User: The target is a NUDIX hydrolase from Streptomyces, possibly one domain of it, and the binder is an antibody Fv. Where is the site?

Target sequence: MHEDTDYAAPGHRRIGGQLLIRNDAGHVLLVRPSYKPGWIMPGGGALPDEGALAAASREAHQETSLTIKVRRFLLVDRIPANPESGAVEGYNVVFDGGVLAADAISEITLPKARPGREPELLDFKFVHPDDLVAHCEPYHLRRVTAALAVLTNALAPQYLELGRPVTNLDEEHGRA

Starting Fv: VH: DVQLQESGPGLVKPSQSLSLTCSVTGYSITGFFLWNWIRQFPGNKLEWMGYILYGEVTSYNPSLKNRVSITRDTSKNQFFLKLNSVTAEDTARYYCTRMNIEDSYWGQGTLVTVSA VL: DIVMTQSQKFMSTSVGDRVSITCKASQNVEDYLAWYQQKPGQSPKLLIYSASNRYTGVPDRFTGSGSGTDFTLTINNMKSEDLADYFCQQINSTPYTFGAGTKLELK

Backbone model:
């Protein structure tokens, strides 16, 4: 049974960490990356031997210039490989980043582009939950919606695939 | 403004199924809130029957012994209650609601009488 | 199931009084406790969420207190429009159970 996996050379998976951050009106902080469509929660890939929580905190700081206190674990979202983009399969772990006061929001600064390169982030915005559909790609809309549901209804943390709860995978076969 | 409106037959015979529709305007039922059915018996007792939420995840009151199912049609922005094998004890006013910890919207409710 | 007990089914009161309605949970529900007001012929309306926070538009004479298992809804300076049924509900865990309600009546 173990011969299909190699303990010394496991399959490669990308691990990412993201933070659900809101303002005092409950609007969600999203950033606009230059390298893919749509708006996403702040965060990014873990470095070697870095946990998802540390990655979420480090990336959110890099992307906003704020030190964001990471709070409870909300969900894990498994993303399959994308052969057309070359993206490796992976897991994104979402944590609650809390609520930012107006003072902190006014100090948000996006990272500067490296010389001769396009900036990684083009913009940030606090988006009313009703408007997430106009900002996020479908898989990410489902992820943010689930994160909000877990947080605001005090649900147990969730496991998702492409933003979908596992128990409903047979009803929705890879639709975008 | 969010509005919820219950509809369905007001009279159901014993042993049949009760089916109700909640039509929602002003908010998408694919959002992050819980979409509940709650009933109120003669004498004012309230009973939570169940919810549906994102990804078709449901939760039901065990007191209903698997007689209940809640489904939705996101293209019509509606969600549904089905209660099987009804008896006179299922006579109540049925409400649909949108809830989270900090918010609660209720429809007007619809009276369903179970009688021969 | 978490049983929510409102021991007072009826309360007679007068305009201007301070009224306290109690609700006890059979196990710890933290602050996941809501209070509802229901007037005759109407659906329940949220008054208090998270045990102590007034919902939008609720007068400041309504206050909620408590945590864990013992909760109180207090109406200061009772008014005639406050005649209603009052229900507590826990939303800590499913099934989301309600108390049996407390009816306020004028003397």
């Amino acid at each position: 049974m173990h011969e299909d996996t190699d303990y010394a050379a496991p399959g490669h998976r990308r691990i990412g960490g993201q933070l659900l951050i809101r303002n005092d009106a409950g609007h969600v902080l999203l950033v606009r990356p230059s390298y893919k469509p749509g708006w996403i929660m702040p965060g990014g890939g873990a470095l070697p031997d870095e946990g998802a929580l540390a990655a979420a905190s480090r990336e959110a700081h890099q992307e906003t210039s704020l030190t964001i206190k990471v709070r409870r674990f909300l969900l894990v979202d498994r993303i399959p490989a994308n052969p057309e983009s070359g993206a490796v399969e992976g897991y994104n772990v979402v944590f609650d980043g809390g609520v930012l006061a107006a003072d902190a929001i006014s100090e948000i600064t996006l990272p500067k582009a490296r010389p001769g390169r396009e900036p990684e982030l083009l913009d940030f915005k606090f988006v009313h939950p009703d408007d997430l559909v106009a900002h996020c790609e479908p898989y990410h809309l489902r992820r943010v919606t689930a994160a909000l549901a877990v947080l605001t209804n005090a649900l147990a943390p969730q496991y998702l695939e492409l933003g979908r709860p596992v128990t409903n995978l047979d009803e929705e076969h890879g639709r975008a | 403004d969010v509005q919820l409106q219950e509809s369905g037959p007001g009279l159901v015979k014993p042993s049949q199924s009760l089916s109700l529709t909640c039509s929602v305007t002003g908010y998408s039922i694919t959002g992050f809130f819980l979409w509940n059915w709650i009933r109120q018996f003669p004498g004012n007792k309230l009973e939570w029957m169940g919810y549906i939420l994102y990804g078709e995840v449901t939760s039901y009151n065990p007191s209903l012994k698997n007689r209940v199912s809640i489904t939705r049609d996101t293209s019509k922005n509606q969600f549904f209650l089905k209660l099987n094998s009804v008896t006179a004890e299922d006579t109540a006013r049925y409400y649909c609601t949108r809830m989270n910890i900090e918010d609660s919207y209720w429809g007007q409710g619809t009276l369903v009488t179970v009688s021969a | 199931d978490i049983v929510m007990t409102q021991s007072q089914k009826f309360m007679s009161t007068s305009v201007g009084d301070r009224v306290s309605i109690t609700c006890k949970a059979s196990q710890n529900v933290e602050d996941y406790l809501a209070w509802y007001q229901q007037k005759p012929g109407q659906s329940p309306k949220l008054l208090i969420y998270s045990a102590s926070n007034r919902y939008t538009g609720v007068p400041d004479r309504f206050t909620g207190s408590g945590s864990g298992t013992d909760f109180t809804l207090t109406i200061n300076n009772m008014k005639s429009e406050d005649l209603a049924d009052y229900f507590c509900q826990q939303i800590n865990s499913t099934p989301y159970t309600f108390g049996a309600g407390t009816k306020l009546e004028l003397k």

Reply: It is largely helical, taking in Pro129, the stretch from Arg142 to Asn153 and that from Leu169 to His173, along with nearby loops and Gln158 on a strand. Numbering is sequential along each chain, and residues without a VH or VL label are the target's. Every structure and binding outcome here is computed, not measured.

User: VH Phe32 in CDR-H1 rests against Pro129, Thr145, Leu148, Ala149 and Thr152, and its backbone hydrogen-bonds to Asn153. VH Gly55 in CDR-H2 grazes Pro165. What's the likely effect of VH Phe32Gln with VH Gly55Leu?

Reply: Likely a large loss in binding, so the starting Fv remains the parent sequence. No reliable complex emerges. Glutamine may suit that mostly nonpolar patch poorly, or leucine may strain a loop that needs glycine.

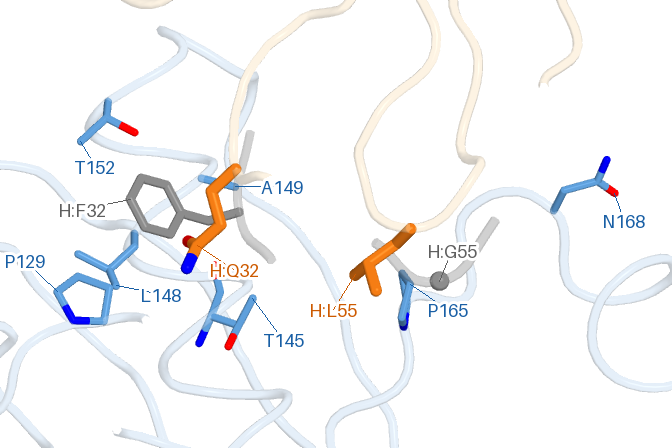
VH Phe32Gln and Gly55Leu near Leu148, Ala149 and Pro165, with old side chains gray, new ones orange and target residues blue. Throughout, dashed lines are the polar contacts of just the one model drawn; only those that persist from model to model count as bonds in the text.

User: VH Gly31 just reaches Thr145. Is VH Gly31Gln with VH Phe32Leu likely to gain or lose affinity?

Reply: Likely to lose a great deal, with no dependable placement on the target. Leucine is hydrophobic but lacks the ring's broad face, though replacing glycine could equally be responsible.

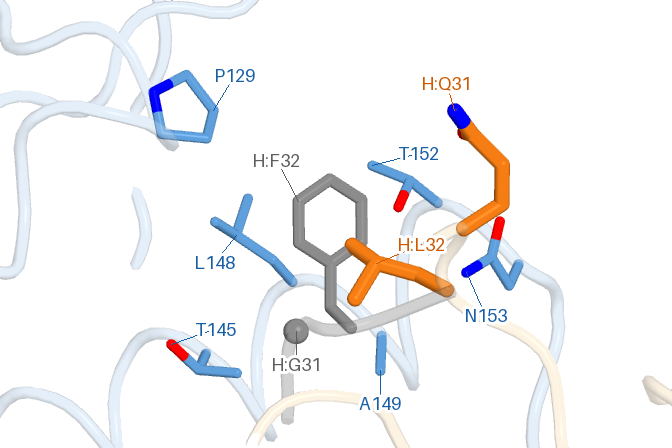
VH Gly31Gln and Phe32Leu beside Pro129, Thr145 and Thr152.

User: VH Tyr27 in CDR-H1 contacts Asp130, and VH Tyr54 in CDR-H2 covers Ala146, Ala149 and Pro165. How would you classify VH Tyr27Glu with VH Tyr54Arg?

Reply: Strongly affinity-reducing, by prediction, and the pose becomes uncertain. Glutamate might repel Asp130, while arginine brings charge to a nonpolar surface.

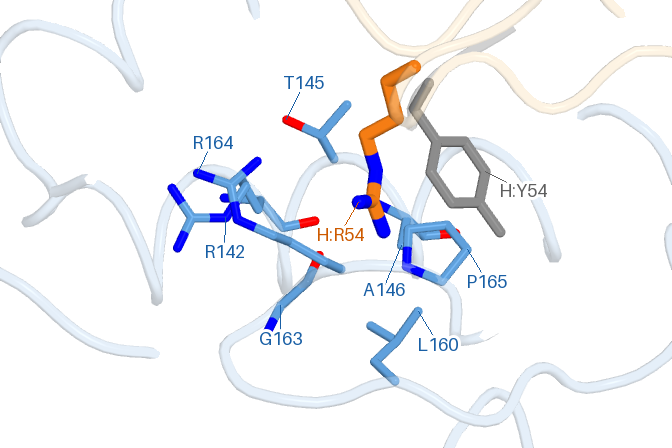
VH Tyr54Arg, laid onto the parent's pose, near Arg142, Ala146 and Pro165.

User: VH Tyr60 in CDR-H2 has no lasting contact, and VL Tyr96 in CDR-L3 brushes Leu155. Predict the outcome of VH Tyr60Asn with VL Tyr96Lys on complex formation.

Reply: It is predicted to be favoured, and this mutant becomes the parent sequence. The VH Asn60 backbone hydrogen-bonds to Asp170, VL Lys96 grazes Asn153, and VH Tyr27 leaves Asp130. The new bond may help, but it needs no particular side chain, and neither mutation can be credited alone.

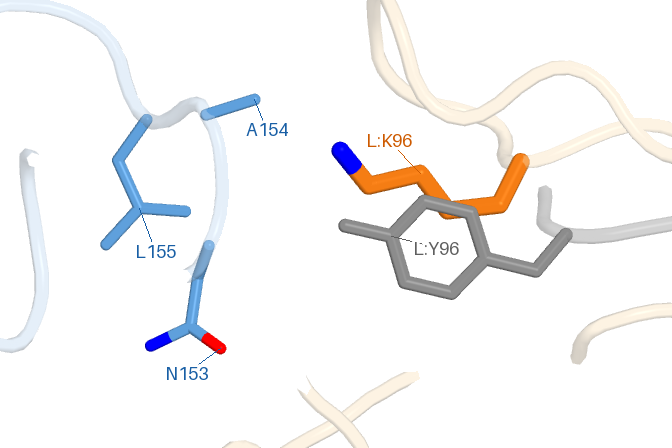
VL Tyr96Lys near Asn153, Ala154 and Leu155.

User: VH Leu34 in CDR-H1 lies against Asn153, and VH Thr58 in CDR-H2 hydrogen-bonds to Asn168. Would VH Leu34Thr with VH Thr58Ser disrupt binding?

Reply: No, predicted binding looks undisturbed, and the parent sequence stays. VH Thr34 keeps the Asn153 contact and adds a backbone hydrogen bond to it, while VH Ser58 lets go of Asn168. The two changes may offset each other.

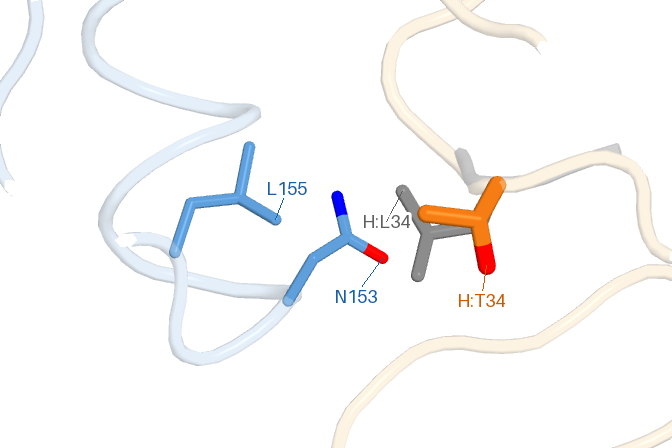
VH Leu34Thr beside Asn153 and Leu155.

User: VH Phe33 in CDR-H1 skims Asn153, and VH Asn100 in CDR-H3 contacts Thr152. What's the likely effect of VH Phe33Glu with VH Asn100Leu?

Reply: Likely a large loss, with no trustworthy pose. VH Phe33 hardly meets the target, so it may instead support its loop, which glutamate would do poorly. Losing the polar VH Asn100 could also matter.

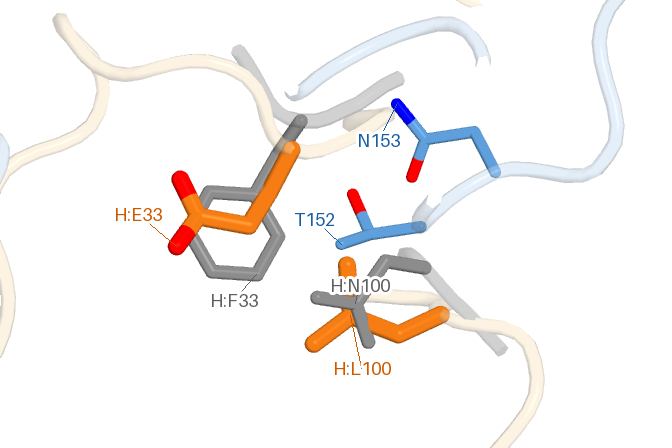
VH Phe33Glu and Asn100Leu near Thr152 and Asn153.

User: VH Phe32 still sits on Pro129, Leu148, Ala149 and Thr152. Assess VH Phe32Trp alone.

Reply: Likely to lose affinity sharply. The Fv finds no settled position, suggesting that the double ring is too bulky for this patch.

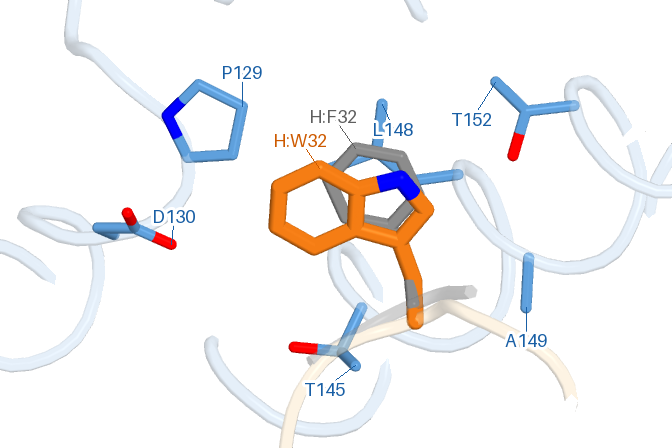
VH Phe32Trp among Pro129, Leu148, Ala149 and Thr152.

User: VH Tyr54 now touches Thr145, Ala146, Ala149 and Pro165. Classify VH Tyr54His.

Reply: Predicted neutral, so it is not kept. Histidine retains only Thr145, and VH Asn100 loses Thr152. Those lost contacts apparently contribute little.

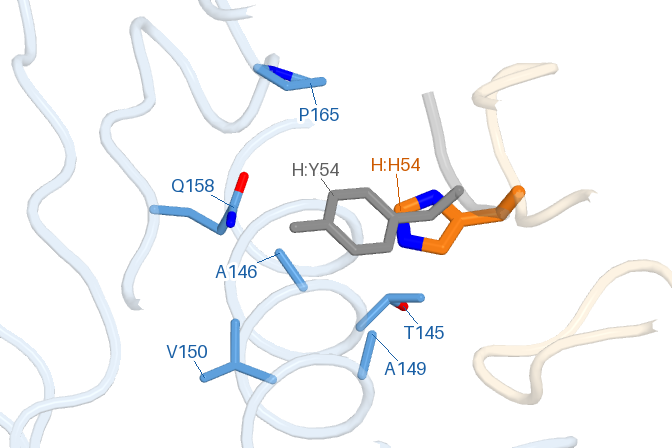
VH Tyr54His near Thr145, Ala146, Ala149 and Pro165.

User: VH Tyr51 in CDR-H2 leans on Leu155. What does VH Tyr51Phe do to complex formation?

Reply: Complex formation is predicted to be favoured, making this the new parent sequence. The ring still meets Leu155, while VH Tyr54 loses Ala149 and Pro165, and VH Val57 also loses Pro165. Shedding a hydroxyl may suit the hydrophobic neighbour, but the contacts alone don't explain the gain.

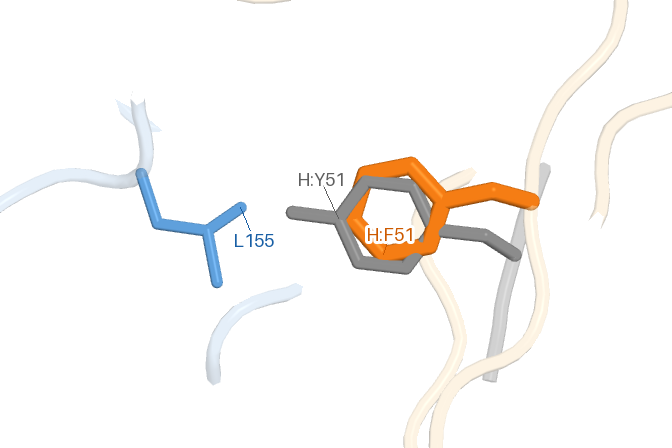
VH Tyr51Phe beside Leu155.

User: VH Phe33 lightly touches Thr152 and Asn153, and VL Ile91 in CDR-L3 grazes Ala154. Would VH Phe33Met with VL Ile91Tyr disrupt binding?

Reply: Yes, binding is predicted to weaken. Methionine only brushes Asn153 and VL Tyr91 makes no steady contact, although VH Tyr54 regains Ala149. Such faint contacts explain little, so packing within the Fv may be the cause.

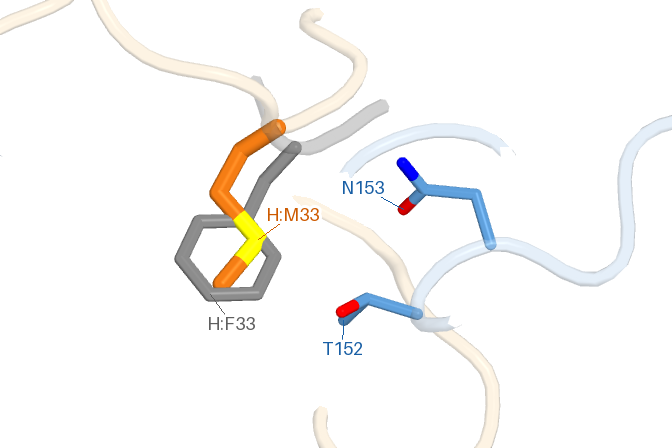
VH Phe33Met near Thr152 and Asn153.

User: From those same light contacts, what's the likely effect of VH Phe33Pro alone?

Reply: Likely a large loss, without a credible complex. Proline removes the ring and constrains the backbone, which may displace neighbouring VH Phe32.

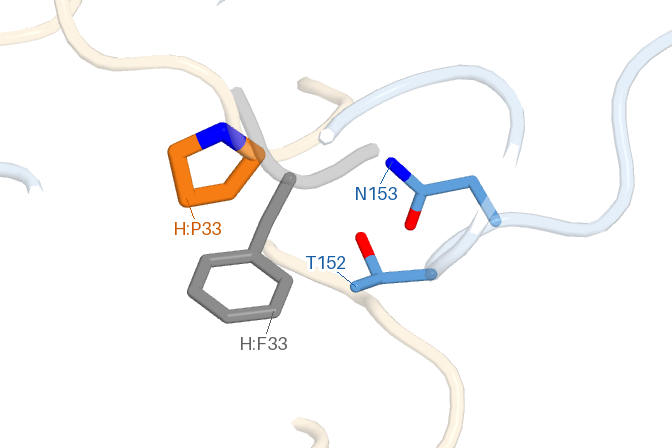
VH Phe33Pro near Thr152 and Asn153.

User: VH Leu53 in CDR-H2 sits just within reach of Ala149, Leu155 and Leu169. Would VH Leu53Tyr gain or lose affinity?

Reply: It is likely to lose much of it, and no firm pose remains. The nonpolar space between those residues probably fits leucine but not a longer, rigid ring with a hydroxyl.

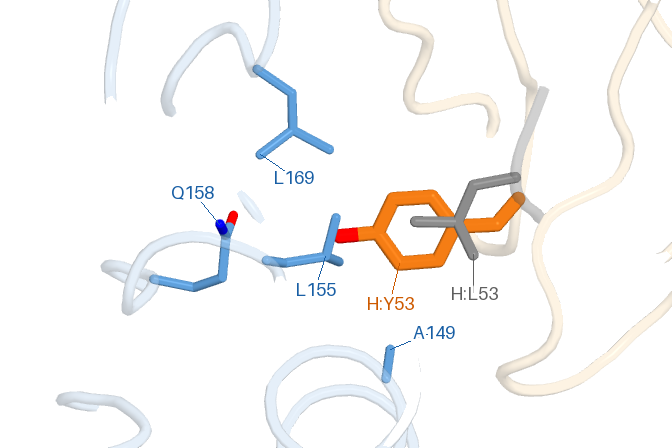
VH Leu53Tyr among Ala149, Leu155, Gln158 and Leu169.

User: VH Ser59 in CDR-H2 skims Leu169 and Asp170. How does VH Ser59Arg classify?

Reply: Neutral in the prediction, leaving the parent sequence unchanged. Arginine forms no lasting contact despite the acidic residues nearby, perhaps because it stays in solvent.

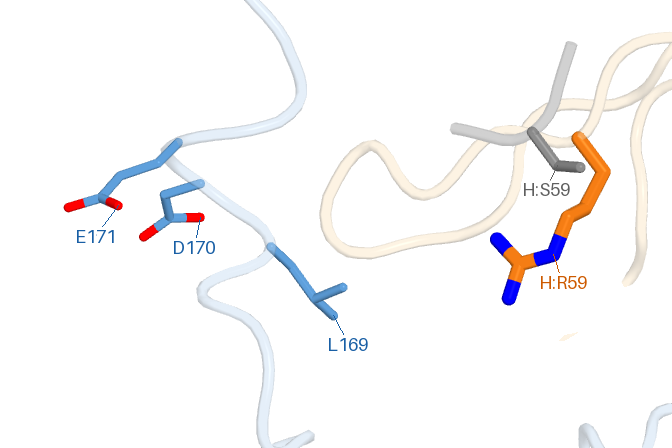
VH Ser59Arg near Leu169, Asp170 and Glu171.

User: VL Thr94 in CDR-L3 grazes His173. Predict the outcome of VL Thr94Ile.

Reply: It is predicted to leave complex formation unaffected, and is not carried forward. Isoleucine settles against Gly174, which probably offers too little surface to matter.

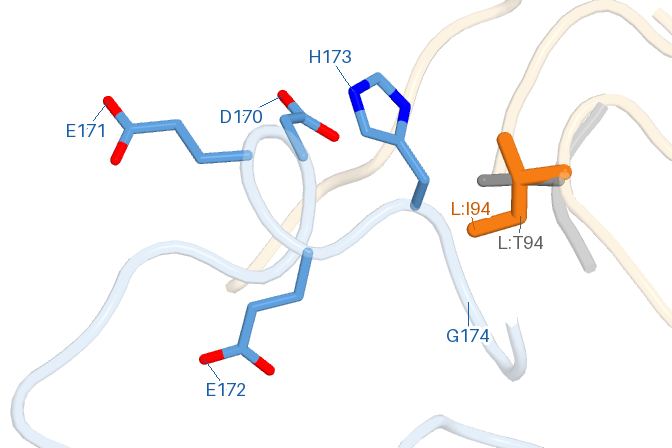
VL Thr94Ile near His173 and Gly174.

User: VH Phe32 holds its patch, while VH Tyr54 now contacts only Thr145. Would VH Phe32Tyr with VH Tyr54Glu disrupt binding?

Reply: Yes, modelled binding falls. Yet both residues keep their contacts, and VH Leu53, VH Val57 and VH Ile101 gain packing with Ala149, Pro165 and Asn153, respectively. The cost may lie in placing a hydroxyl or a charge against largely nonpolar surface.

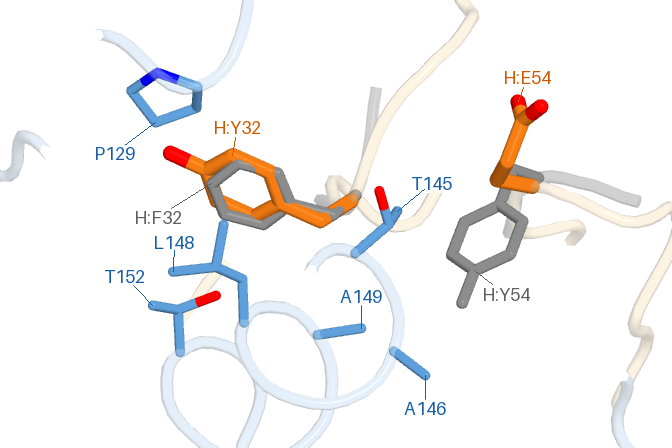
VH Phe32Tyr and Tyr54Glu near Pro129, Thr145, Leu148 and Ala149.

User: VH Leu34 now contacts both Asn153 and Leu155. What's the likely effect of VH Leu34Phe?

Reply: Likely a large loss, with no convincing pose. Since the smaller threonine is tolerated in its double mutant, crowding is a plausible cause.

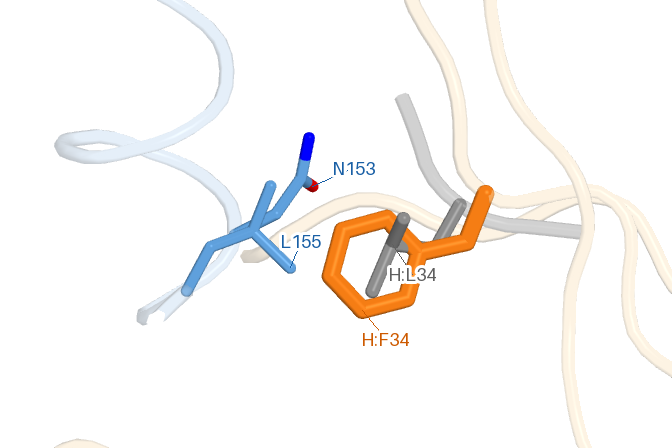
VH Leu34Phe beside Asn153 and Leu155.

User: VH Val57 in CDR-H2 rests on Leu169, and VH Asn60 only brushes Asp170. Assess VH Val57Arg with VH Asn60Tyr.

Reply: Likely to gain affinity substantially, and it becomes the parent sequence. Arginine lies along Pro165 and Leu169, hydrogen-bonds to Gln158 and the Thr167 backbone, and forms a salt bridge with Glu172. The restored VH Tyr60 bonds to Asp170 through its backbone. Arginine's long stem and charged tip plausibly drive the gain, though the pairing leaves that unproven.

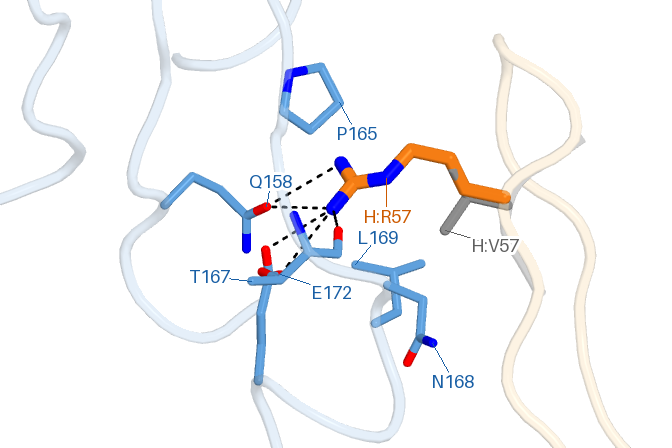
VH Val57Arg among Gln158, Pro165, Thr167, Leu169 and Glu172.

User: Which design is best overall?

Reply: That last mutant, which has a confidently modelled interface and is predicted to bind far better than the start. It carries VH Tyr51Phe, VH Val57Arg and VL Tyr96Lys.

Final Fv: VH: DVQLQESGPGLVKPSQSLSLTCSVTGYSITGFFLWNWIRQFPGNKLEWMGFILYGERTSYNPSLKNRVSITRDTSKNQFFLKLNSVTAEDTARYYCTRMNIEDSYWGQGTLVTVSA VL: DIVMTQSQKFMSTSVGDRVSITCKASQNVEDYLAWYQQKPGQSPKLLIYSASNRYTGVPDRFTGSGSGTDFTLTINNMKSEDLADYFCQQINSTPKTFGAGTKLELK

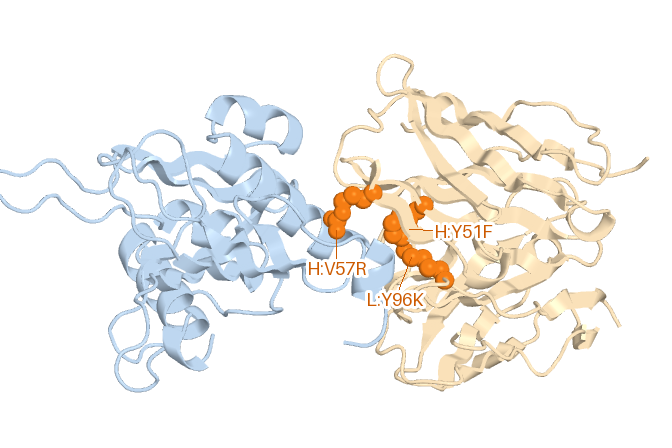
The final complex, with the target pale blue, the Fv pale orange and side chains that differ from the start as orange spheres.

User: What does this target want from a binder?

Reply: The predictions favour phenylalanine at VH 32 against Pro129, Leu148, Ala149 and Thr152. Nearby, VH Leu34 and VH Asn100 meet Asn153, VH Ile101 pairs backbones with Thr152, and VL Tyr32 touches Ala154. Around Leu169 they favour hydrophobic VH Phe51 and VH Leu53, plus arginine at VH 57 reaching Gln158 and Glu172, while VH Ser59 and the VH Tyr60 backbone bond to Asp170.

VH 54 accepts tyrosine or histidine, and VH 59 and VL 94 tolerate the changes tried. The predictions argue against larger rings at VH 32, 34 and 53 and proline at VH 33. Less certainly, since the evidence comes from double mutants, they discourage charge at VH 54 and replacing the glycines at VH 31 and 55.